# Antibody Fv variants against NAD(P)H-dependent oxidoreductase subunit E

The target was NAD(P)H-dependent oxidoreductase subunit E from Pseudomonadota.

Target sequence, possibly a single domain (residues unprefixed): MSDIAKPTMAAYDRYVLVCAGKNCTHHGEGPALYEELKTKLKQLGLTEGKIVIKRGKVHCFGVCTAGPLLCVQPDGVWYYAVDSERLDKIIDMHLIGGQPVTEWVFHQGPRCHA

Starting Fv (heavy chain H: and light chain L:, each numbered sequentially): VH: QVQLQESGPGLVKPSETLSLTCTVSGFKGPAGFKHWVRQAPGKGLEWLGVIHKYVPPQYNTPFTSRLTISVDTSKNQFSLKLSSVTAADTAVYYCARQELGALAHWGQGTLVTVSS VL: EIVLTQSPDFQSVTPKEKVTITCRASQSVGDKLHWYQQKPDQSPKLLIKHASTLESGIPSRFSGSGSGTDFTLTINSLEAEDAATYYCQQTYSYPLTFGQGTKLEIK

Here is the predicted structure of the unmutated complex.
Amino acid sequence: MSDIAKPTMAAYDRYVLVCAGKNCTHHGEGPALYEELKTKLKQLGLTEGKIVIKRGKVHCFGVCTAGPLLCVQPDGVWYYAVDSERLDKIIDMHLIGGQPVTEWVFHQGPRCHA
Amino acid sequence: QVQLQESGPGLVKPSETLSLTCTVSGFKGPAGFKHWVRQAPGKGLEWLGVIHKYVPPQYNTPFTSRLTISVDTSKNQFSLKLSSVTAADTAVYYCARQELGALAHWGQGTLVTVSS
Amino acid sequence: EIVLTQSPDFQSVTPKEKVTITCRASQSVGDKLHWYQQKPDQSPKLLIKHASTLESGIPSRFSGSGSGTDFTLTINSLEAEDAATYYCQQTYSYPLTFGQGTKLEIK
């Protein structure tokens, strides 16, 4: 029987996911934040080169409040109420600098680490 | 790509203020964590402090009373002022930029000599 | 303040041999331990970040390992150009600190 070839993934440093569902926000703020993230990562040269940040959107994280919600993997860092200003700080401090913006983190997982 | 260059006087008299500027190029805006590190002749590396435009600077403990690090976002520059210098402050001073938690980019260094 | 103690302070080694440099932290730093190479009259150069991730453009003969308090930099087959001083650095907590350095000479 035919098998599907195993895909490969190019190297990357972080993966950022945005909740695009209707339960976290009321006026499309999640989808809008995702498009803003996508645009800014491209403008900053973070989609290729030395620092590579992948991004995606999900329908629901199972946390249906206080959106827009965004997480950064593999760090396991989860942010809430991310507007344009908070997104800028997360990109600069966390995605480029490597240091989470802890005041906006609501969870770090899957289990607590040092 | 990202480049850093220290500038400032190479000779400073005791009790005066050492003042250096680091110019960052090759990346859009003055973003990122920016550090100062020094190295006395024949000695190891000594971290002085860090600044980011979104948070207050952090300084190494011995320098908290006489070190000031500041940023000028309009000029893509950040600076160091170290007051009340002595011969013990003679060192090569480096600026550096953090990426992914580590100091990935360094300036070439500038020697500052404290002498009468 | 987290103190990083490197060992040895100095080592003279024959080309093509394997070299191990250690860094011990006075308390756990997780994986927030980085390695730098500094040749005479040059700026430090990042070699390894987060204990084990090789920086872009660094030869594969360099590798790092460890977590918590005990870390190792390994150079598998020394080249003449590897003569330098090597520093570990922790970024787990302020103030950021460097090890005292390990000077490596090639016989």
């Amino acid at each position: 029987m035919s098998d599907i070839a195993k895909p490969t993934m190019a190297a990357y440093d972080r993966y950022v996911l945005v909740c695009a569902g209707k339960n976290c926000t009321h006026h499309g703020e999640g989808p809008a934040l995702y498009e803003e993230l996508k645009t800014k990562l491209k403008q900053l040269g973070l989609t290729e080169g030395k620092i590579v940040i992948k991004r995606g959107k999900v329908h629901c994280f199972g946390v249906c409040t206080a959106g827009p919600l965004l997480c950064v993997q593999p760090d396991g860092v989860w942010y809430y109420a991310v507007d344009s200003e908070r997104l800028d700080k997360i990109i600069d401090m966390h995605l480029i600098g490597g240091q989470p913006v802890t005041e906006w983190v609501f969870h770090q997982g899957p289990r607590c680490h040092a | 790509q990202v480049q850093l260059q220290e500038s400032g006087p190479g000779l400073v008299k005791p009790s005066e203020t050492l003042s250096l500027t680091c110019t960052v190029s090759g990346f859009k805006g003055p973003a990122g964590f920016k550090h100062w590190v020094r190295q006395a002749p024949g000695k190891g590396l000594e971290w002085l402090g860090v600044i980011h435009k979104y948070v207050p600077p952090q300084y190494n403990t011995p320098f908290t009373s006489r070190l000031t690090i500041s940023v000028d976002t309009s000029k893509n520059q950040f600076s160091l002022k170290l007051s009340s210098v002595t011969a013990a402050d003679t060192a090569v001073y480096y600026c550096a930029r953090q990426e992914l938690g580590a100091l990935a980019h360094w300036g070439q260094g500038t020697l500052v000599t404290v002498s009468s | 303040e987290i103190v990083l103690t490197q060992s040895p302070d100095f080592q003279s080694v024959t080309p093509k041999e394997k070299v191990t440099i250690t860094c011990r932290a006075s308390q756990s730093v997780g994986d927030k331990l980085h390695w730098y190479q500094q040749k005479p009259d040059q700026s430090p150069k990042l070699l390894i970040k987060h204990a084990s991730t090789l920086e872009s453009g660094i030869p594969s003969r360099f590798s790092g390992s460890g977590s918590g308090t005990d870390f190792t930099l390994t150079i598998n087959s020394l080249e003449a150009e590897d003569a330098a001083t090597y520093y570990c650095q922790q970024t787990y907590s302020y103030p950021l600190t460097f090890g005292q350095g390990t000077k490596l000479e090639i016989k």

All structures and outcomes here were computed, not measured.

## The target's Asp92 helix and its surroundings

Round 1 made H:H52Y in CDR-H2, where H:His52 hydrogen-bonded to Asp92 and rested against it and Met93. Predicted binding deteriorated sharply relative to the starting design, which remained the baseline. The variant could not be placed reliably on the target. Tyrosine was probably too long for a polar site so close to the helix.

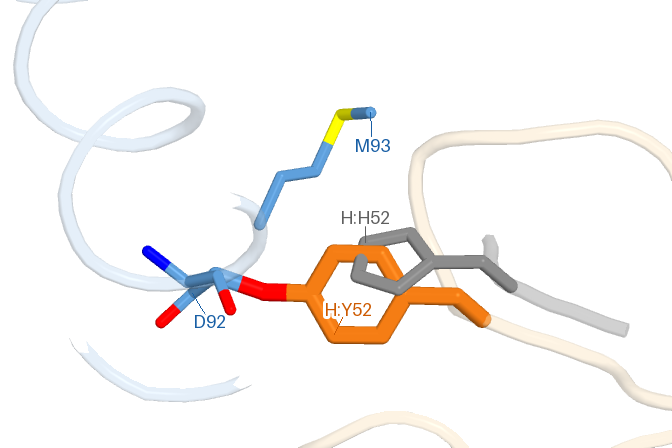
H:H52Y beside Asp92 and Met93, with the old side chain in gray, the new one in orange and target residues in blue. In every panel, a dashed line is a polar contact in that particular model; the text counts only contacts that most of the models share.

Round 2 evaluated H:A31G in CDR-H1, where H:Ala31 only grazed Asp92. This binder was predicted to bind about as strongly as the baseline and was not kept. Glycine stayed equally marginal, while H:His105 gained contact with Lys50. The alanine methyl apparently contributed little.

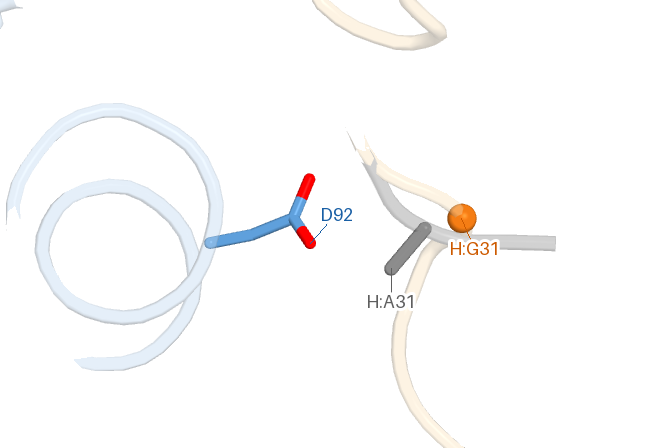
H:A31G beside target Asp92.

Round 3 combined H:G29Y + L:L96Y, in CDR-H1 and CDR-L3. Neither original residue touched the target consistently. The variant was predicted to bind more avidly and became the baseline. H:Tyr29 lay against Leu44 and Ile96, and L:Tyr96 hydrogen-bonded to Gln99. Covering hydrophobic surface and pairing with an amide could both have helped, but their contributions were not separated.

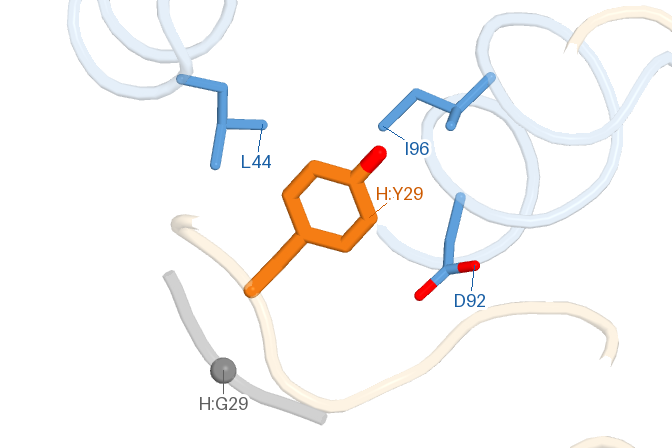
H:G29Y with target Leu44, Asp92 and Ile96.

## CDR-H3 at the target's Lys50 and Ile51

Round 4 checked H:L100Y. H:Leu100 contacted Asp13 and Ile51, and its backbone hydrogen-bonded to that of Ile96. In silico, this looked like a large downgrade, and leucine stayed. No dependable bound structure emerged. The larger ring may not have fitted without pulling the paired backbones apart.

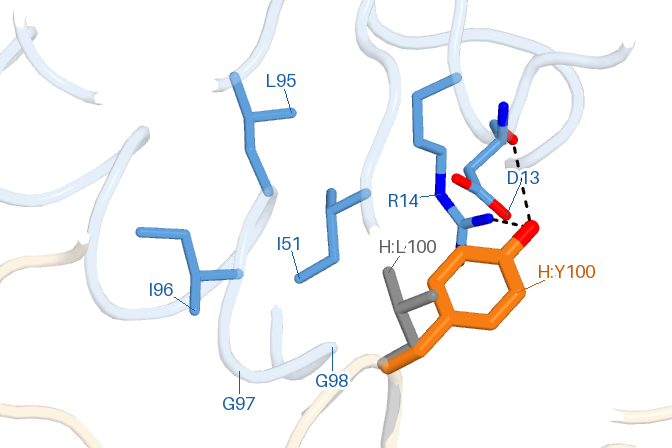
H:L100Y among target residues including Asp13, Ile51 and Ile96.

Round 5 introduced H:E99F. H:Glu99 formed a salt bridge with Lys50 and leaned on Ile51. Our model suggested that the change severely hindered recognition, so it was dropped. The variant's position on the target was uncertain. Phenylalanine cannot supply the negative charge that complemented Lys50, a likely reason for the loss.

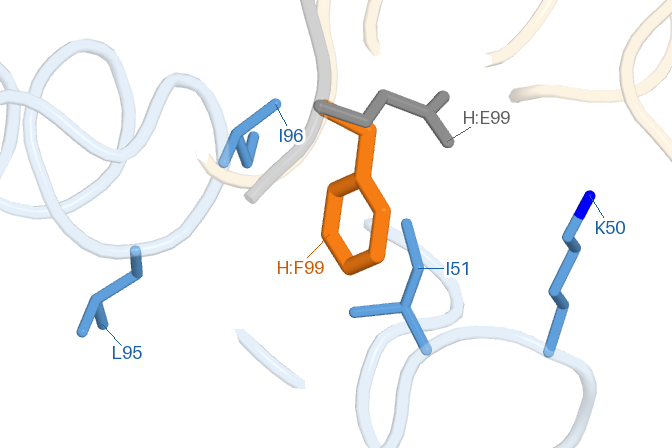
H:E99F with target Lys50, Ile51, Leu95 and Ile96.

## The target's surface from Asp92 to Gln99

Round 6 made H:F33L in CDR-H1, where H:Phe33 sat against Met93 and Gln99. With leucine in place, the binder was expected to hold more loosely, and the baseline stood. H:Leu33 touched Gly97 and Gln99 but not Met93. H:Tyr54 also left Met93, H:Lys28 left Leu44, and L:Tyr94 lost its hydrogen bond to Gln99. A broad aromatic face seemed to seat this region better than a branched chain.

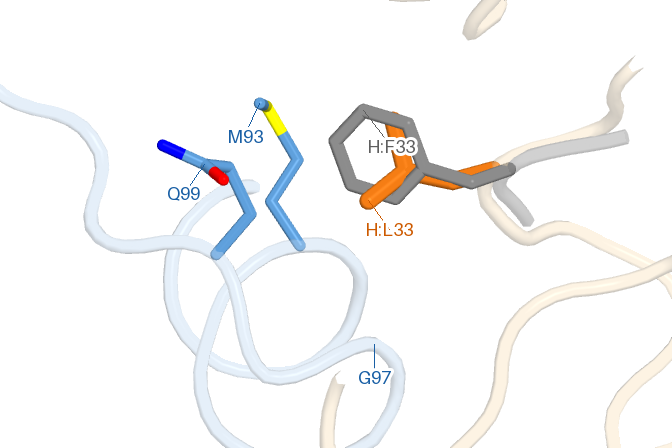
H:F33L with target Met93, Gly97 and Gln99.

Round 7 paired H:H52K + L:Y94Q. H:His52 hydrogen-bonded to Asp92 and touched Met93, while L:Tyr94 in CDR-L3 hydrogen-bonded to Gln99. Computed binding deteriorated greatly, and neither change was retained. There was no trustworthy complex to inspect. Lysine may have been too long despite a charge suited to Asp92, although the light-chain change could also have contributed.

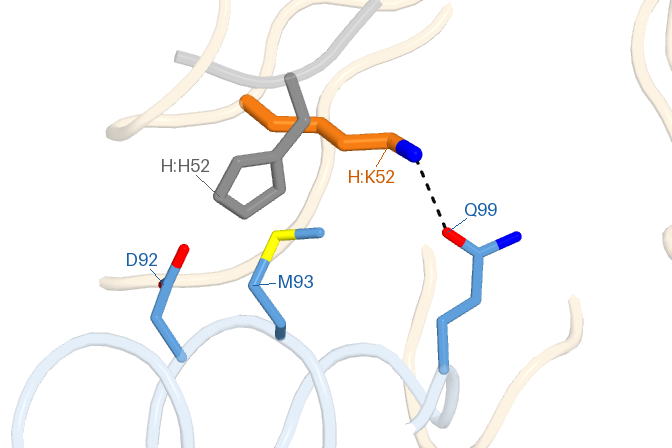
H:H52K with target Asp92, Met93 and Gln99.

Round 8 evaluated H:G101N in CDR-H3, where H:Gly101 made a backbone-to-backbone hydrogen bond with Gly97. This binder was predicted to bind more strongly and became the baseline. H:Asn101 preserved that bond and added contact with Gly98. The side chain plausibly filled space at the end of the helix, and replacing glycine may also have steadied the loop.

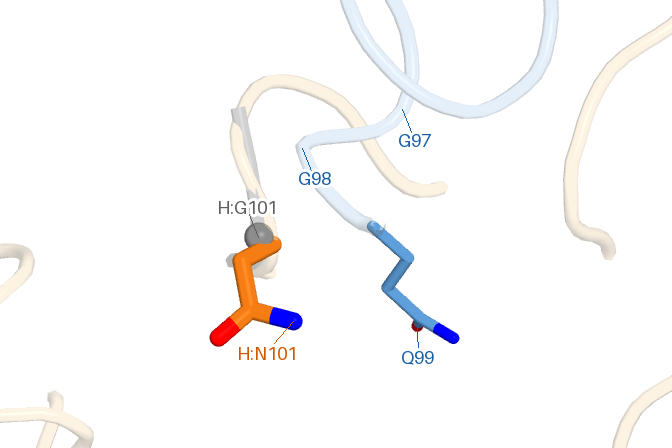
H:G101N with target Gly97, Gly98 and Gln99.

Round 9 tried H:A31H + L:Y94Q. H:Ala31 brushed Asp92, and L:Tyr94 still hydrogen-bonded to Gln99. The variant was expected to bind about as well as the baseline and was set aside. H:His31 remained peripheral, and L:Gln94 had no lasting contact. H:Tyr29 moved from Leu46 to Leu44 and Asp92, hydrogen-bonding to the latter, while H:Phe33 left Gly97 and H:Gln98 lost its bond to Gln99. Unless gains masked losses, L:Tyr94 was dispensable, which pointed toward lysine as the main problem in round 7.

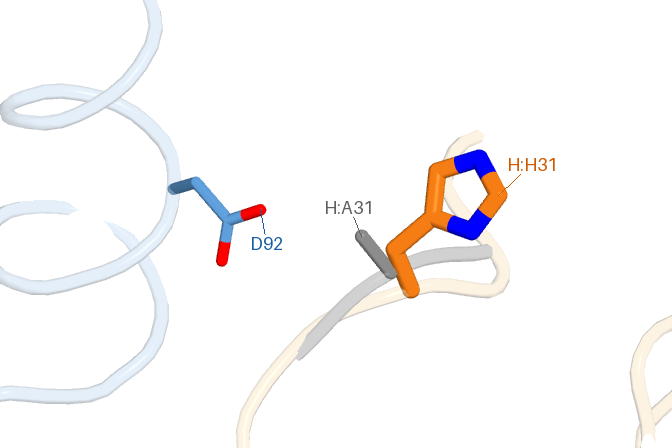
H:A31H beside target Asp92.

Round 10 checked H:F33W. H:Phe33 now contacted Met93, Gly97 and Gln99. Computationally it looked like a wash, so phenylalanine stayed. Tryptophan kept those contacts and hydrogen-bonded to the Met93 backbone. H:Tyr29 reached Leu44 and H:Leu100 gained a backbone bond with Gly97, but H:Tyr54 lost contact with Asp92. Either aromatic ring appeared sufficient, with no net benefit from the added hydrogen bonds.

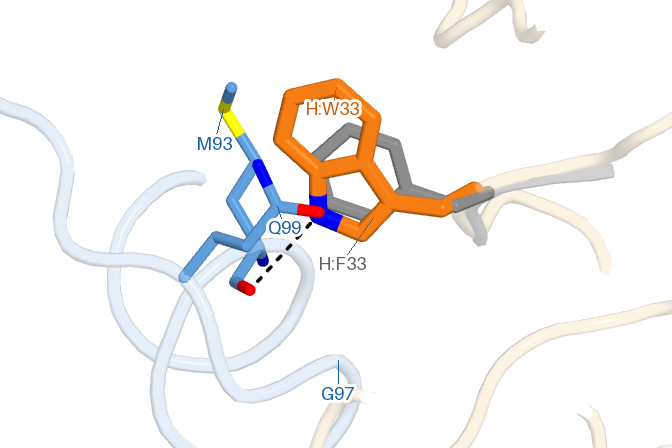
H:F33W with target Met93, Gly97 and Gln99.

Round 11 introduced H:H52N. H:His52 was hydrogen-bonded to Asp92 and lay against it and Met93. Our model suggested enhanced recognition, and this variant became the baseline. H:Asn52 kept the hydrogen bond without the packing. H:Tyr29 traded Leu46 for Leu44 and Asp92, again bonding to the aspartate, and H:Phe33 left Gly97. Similar shifts had brought no net gain in round 9, so the likelier explanation was that a compact amide met Asp92 with less crowding.

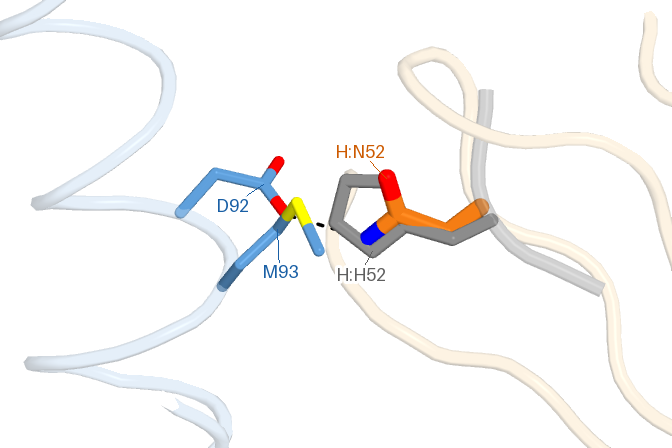
H:H52N beside target Asp92 and Met93.

## The heavy-chain loops across the site

Round 12 made H:K28P in CDR-H1, where H:Lys28 rested on Leu44. With proline in place, modelled binding was looser, and lysine was retained. H:Pro28 still touched Leu44, but neighbouring H:Tyr29 lost its hydrogen bond to Asp92 and its packing against Asp92 and Ile96. Proline's restricted backbone probably reshaped the loop and displaced the tyrosine.

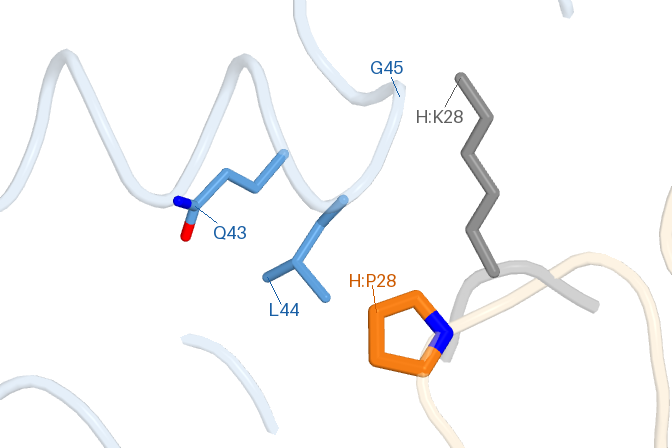
H:K28P with target Gln43, Leu44 and Gly45.

Round 13 combined H:G32I + H:N101D. The backbone of H:Gly32 hydrogen-bonded to Asp92, and that of H:Asn101 to Gly97. Predicted binding deteriorated, and the baseline stood. H:Asp101 kept its bond, whereas H:Ile32 instead pressed against Asp92 and Ile96. H:Asn52 and H:Tyr29 lost their bonds to Asp92, the tyrosine shifted to Leu46 and Ile51, and H:Phe33 regained Gly97. Isoleucine may have crowded the partners of Asp92, but a cost from the new negative charge could not be excluded.

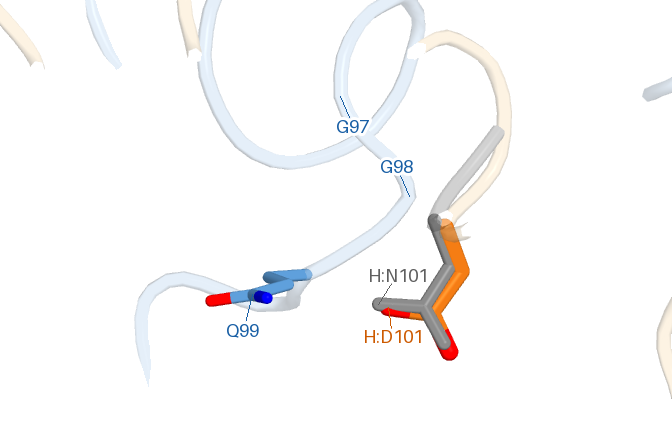
H:N101D with target Gly97, Gly98 and Gln99.

Round 14 evaluated H:Y54G + H:E99R. H:Tyr54 in CDR-H2 lay along Asp88, Lys89 and Asp92, while H:Glu99 paired with Lys50 and touched Ile51. This binder was predicted to bind far more weakly and was discarded. It had no convincing placement on the target. Arginine would bring positive charge near Lys50 and glycine would uncover the helix, so either could have been responsible.

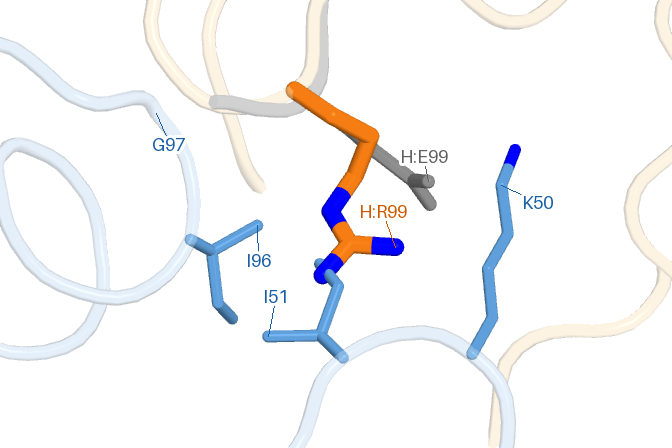
H:E99R, laid onto the baseline pose, with target Lys50, Ile51, Ile96 and Gly97.

Round 15 tried H:Y54G + H:N101G. H:Tyr54 covered the same helical patch, and H:Asn101 held its backbone bond with Gly97. The variant was expected to bind much less avidly and was not carried forward. Its contacts could not be assigned reliably. Glycine at H:101 had been less favorable but tolerated before round 8, so losing the tyrosine ring probably added to the damage, though that change was never tested alone.

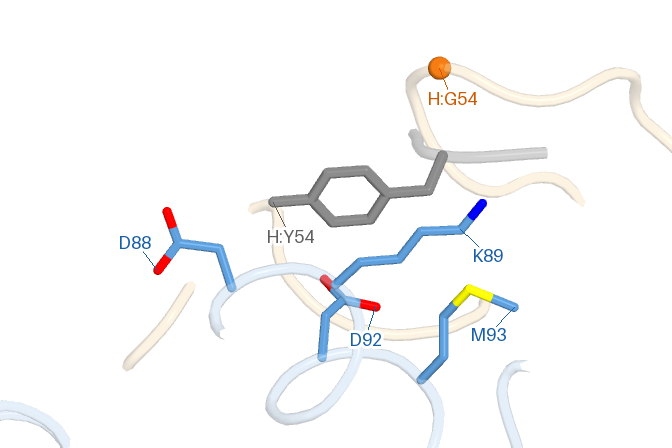
H:Y54G, laid onto the baseline pose, with target Asp88, Lys89, Asp92 and Met93.

Round 16 checked H:Q98T in CDR-H3. H:Gln98 hydrogen-bonded to Gln99 and to the Gly97 backbone. In silico, this was a major downgrade, and glutamine stayed. H:Thr98 touched Gly97 but made neither bond. H:Phe33 regained Gly97, while H:Tyr29 lost its Asp92 bond and Ile96 contact, and H:Leu100 left Ile51. Threonine was probably too short to replace an amide that helped position the wider interface.

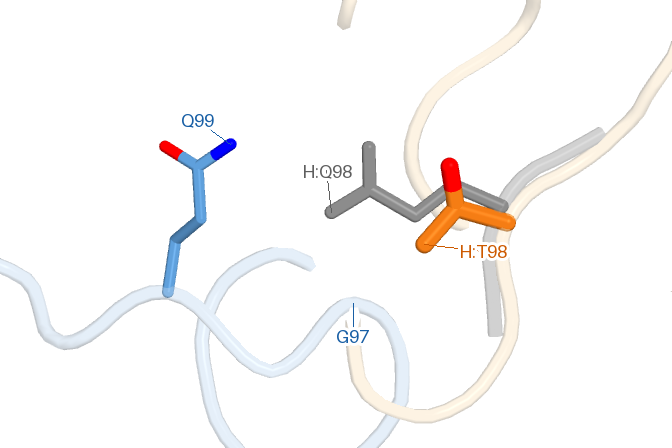
H:Q98T beside target Gly97 and Gln99.

## The whole interface

The best design carried H:G29Y + H:H52N + H:G101N + L:L96Y. It was predicted to bind far better than the start, with a confidently modelled interface.

Its sequence: VH: QVQLQESGPGLVKPSETLSLTCTVSGFKYPAGFKHWVRQAPGKGLEWLGVINKYVPPQYNTPFTSRLTISVDTSKNQFSLKLSSVTAADTAVYYCARQELNALAHWGQGTLVTVSS VL: EIVLTQSPDFQSVTPKEKVTITCRASQSVGDKLHWYQQKPDQSPKLLIKHASTLESGIPSRFSGSGSGTDFTLTINSLEAEDAATYYCQQTYSYPYTFGQGTKLEIK

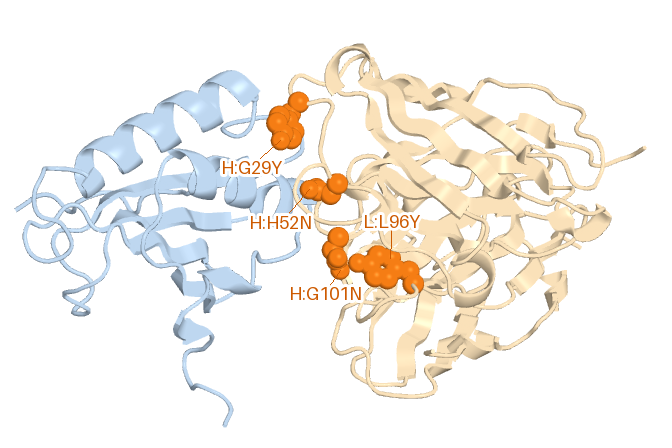
The final complex, with the target in pale blue, the binder in pale orange and side chains that differ from the start as orange spheres.

Along the target's helix, the predictions favored hydrogen bonds to Asp92 from compact H:Asn52, the H:Gly32 backbone and H:Tyr29. They also favored aromatic cover nearby: H:Tyr29 on Leu44 and Ile96, phenylalanine or tryptophan at H:33 on Met93, and H:Tyr54 on Asp88 and Lys89. In CDR-H3, they preferred a long amide at H:98 for Gly97 and Gln99, an acid at H:99 for Lys50, and leucine at H:100 and asparagine at H:101, with backbones bonded to Ile96 and Gly97. L:Tyr96 offered Gln99 another partner, although its value, like that of H:Tyr29 and H:Tyr54, was inferred only from paired changes. H:31 and L:94 appeared tolerant.

The predictions argued against long side chains at H:52, aromatic rings at H:99 or H:100, shortening H:98, leucine at H:33 and proline at H:28. Less directly, they disfavored bulk at H:32, positive charge at H:99 and removing the ring at H:54.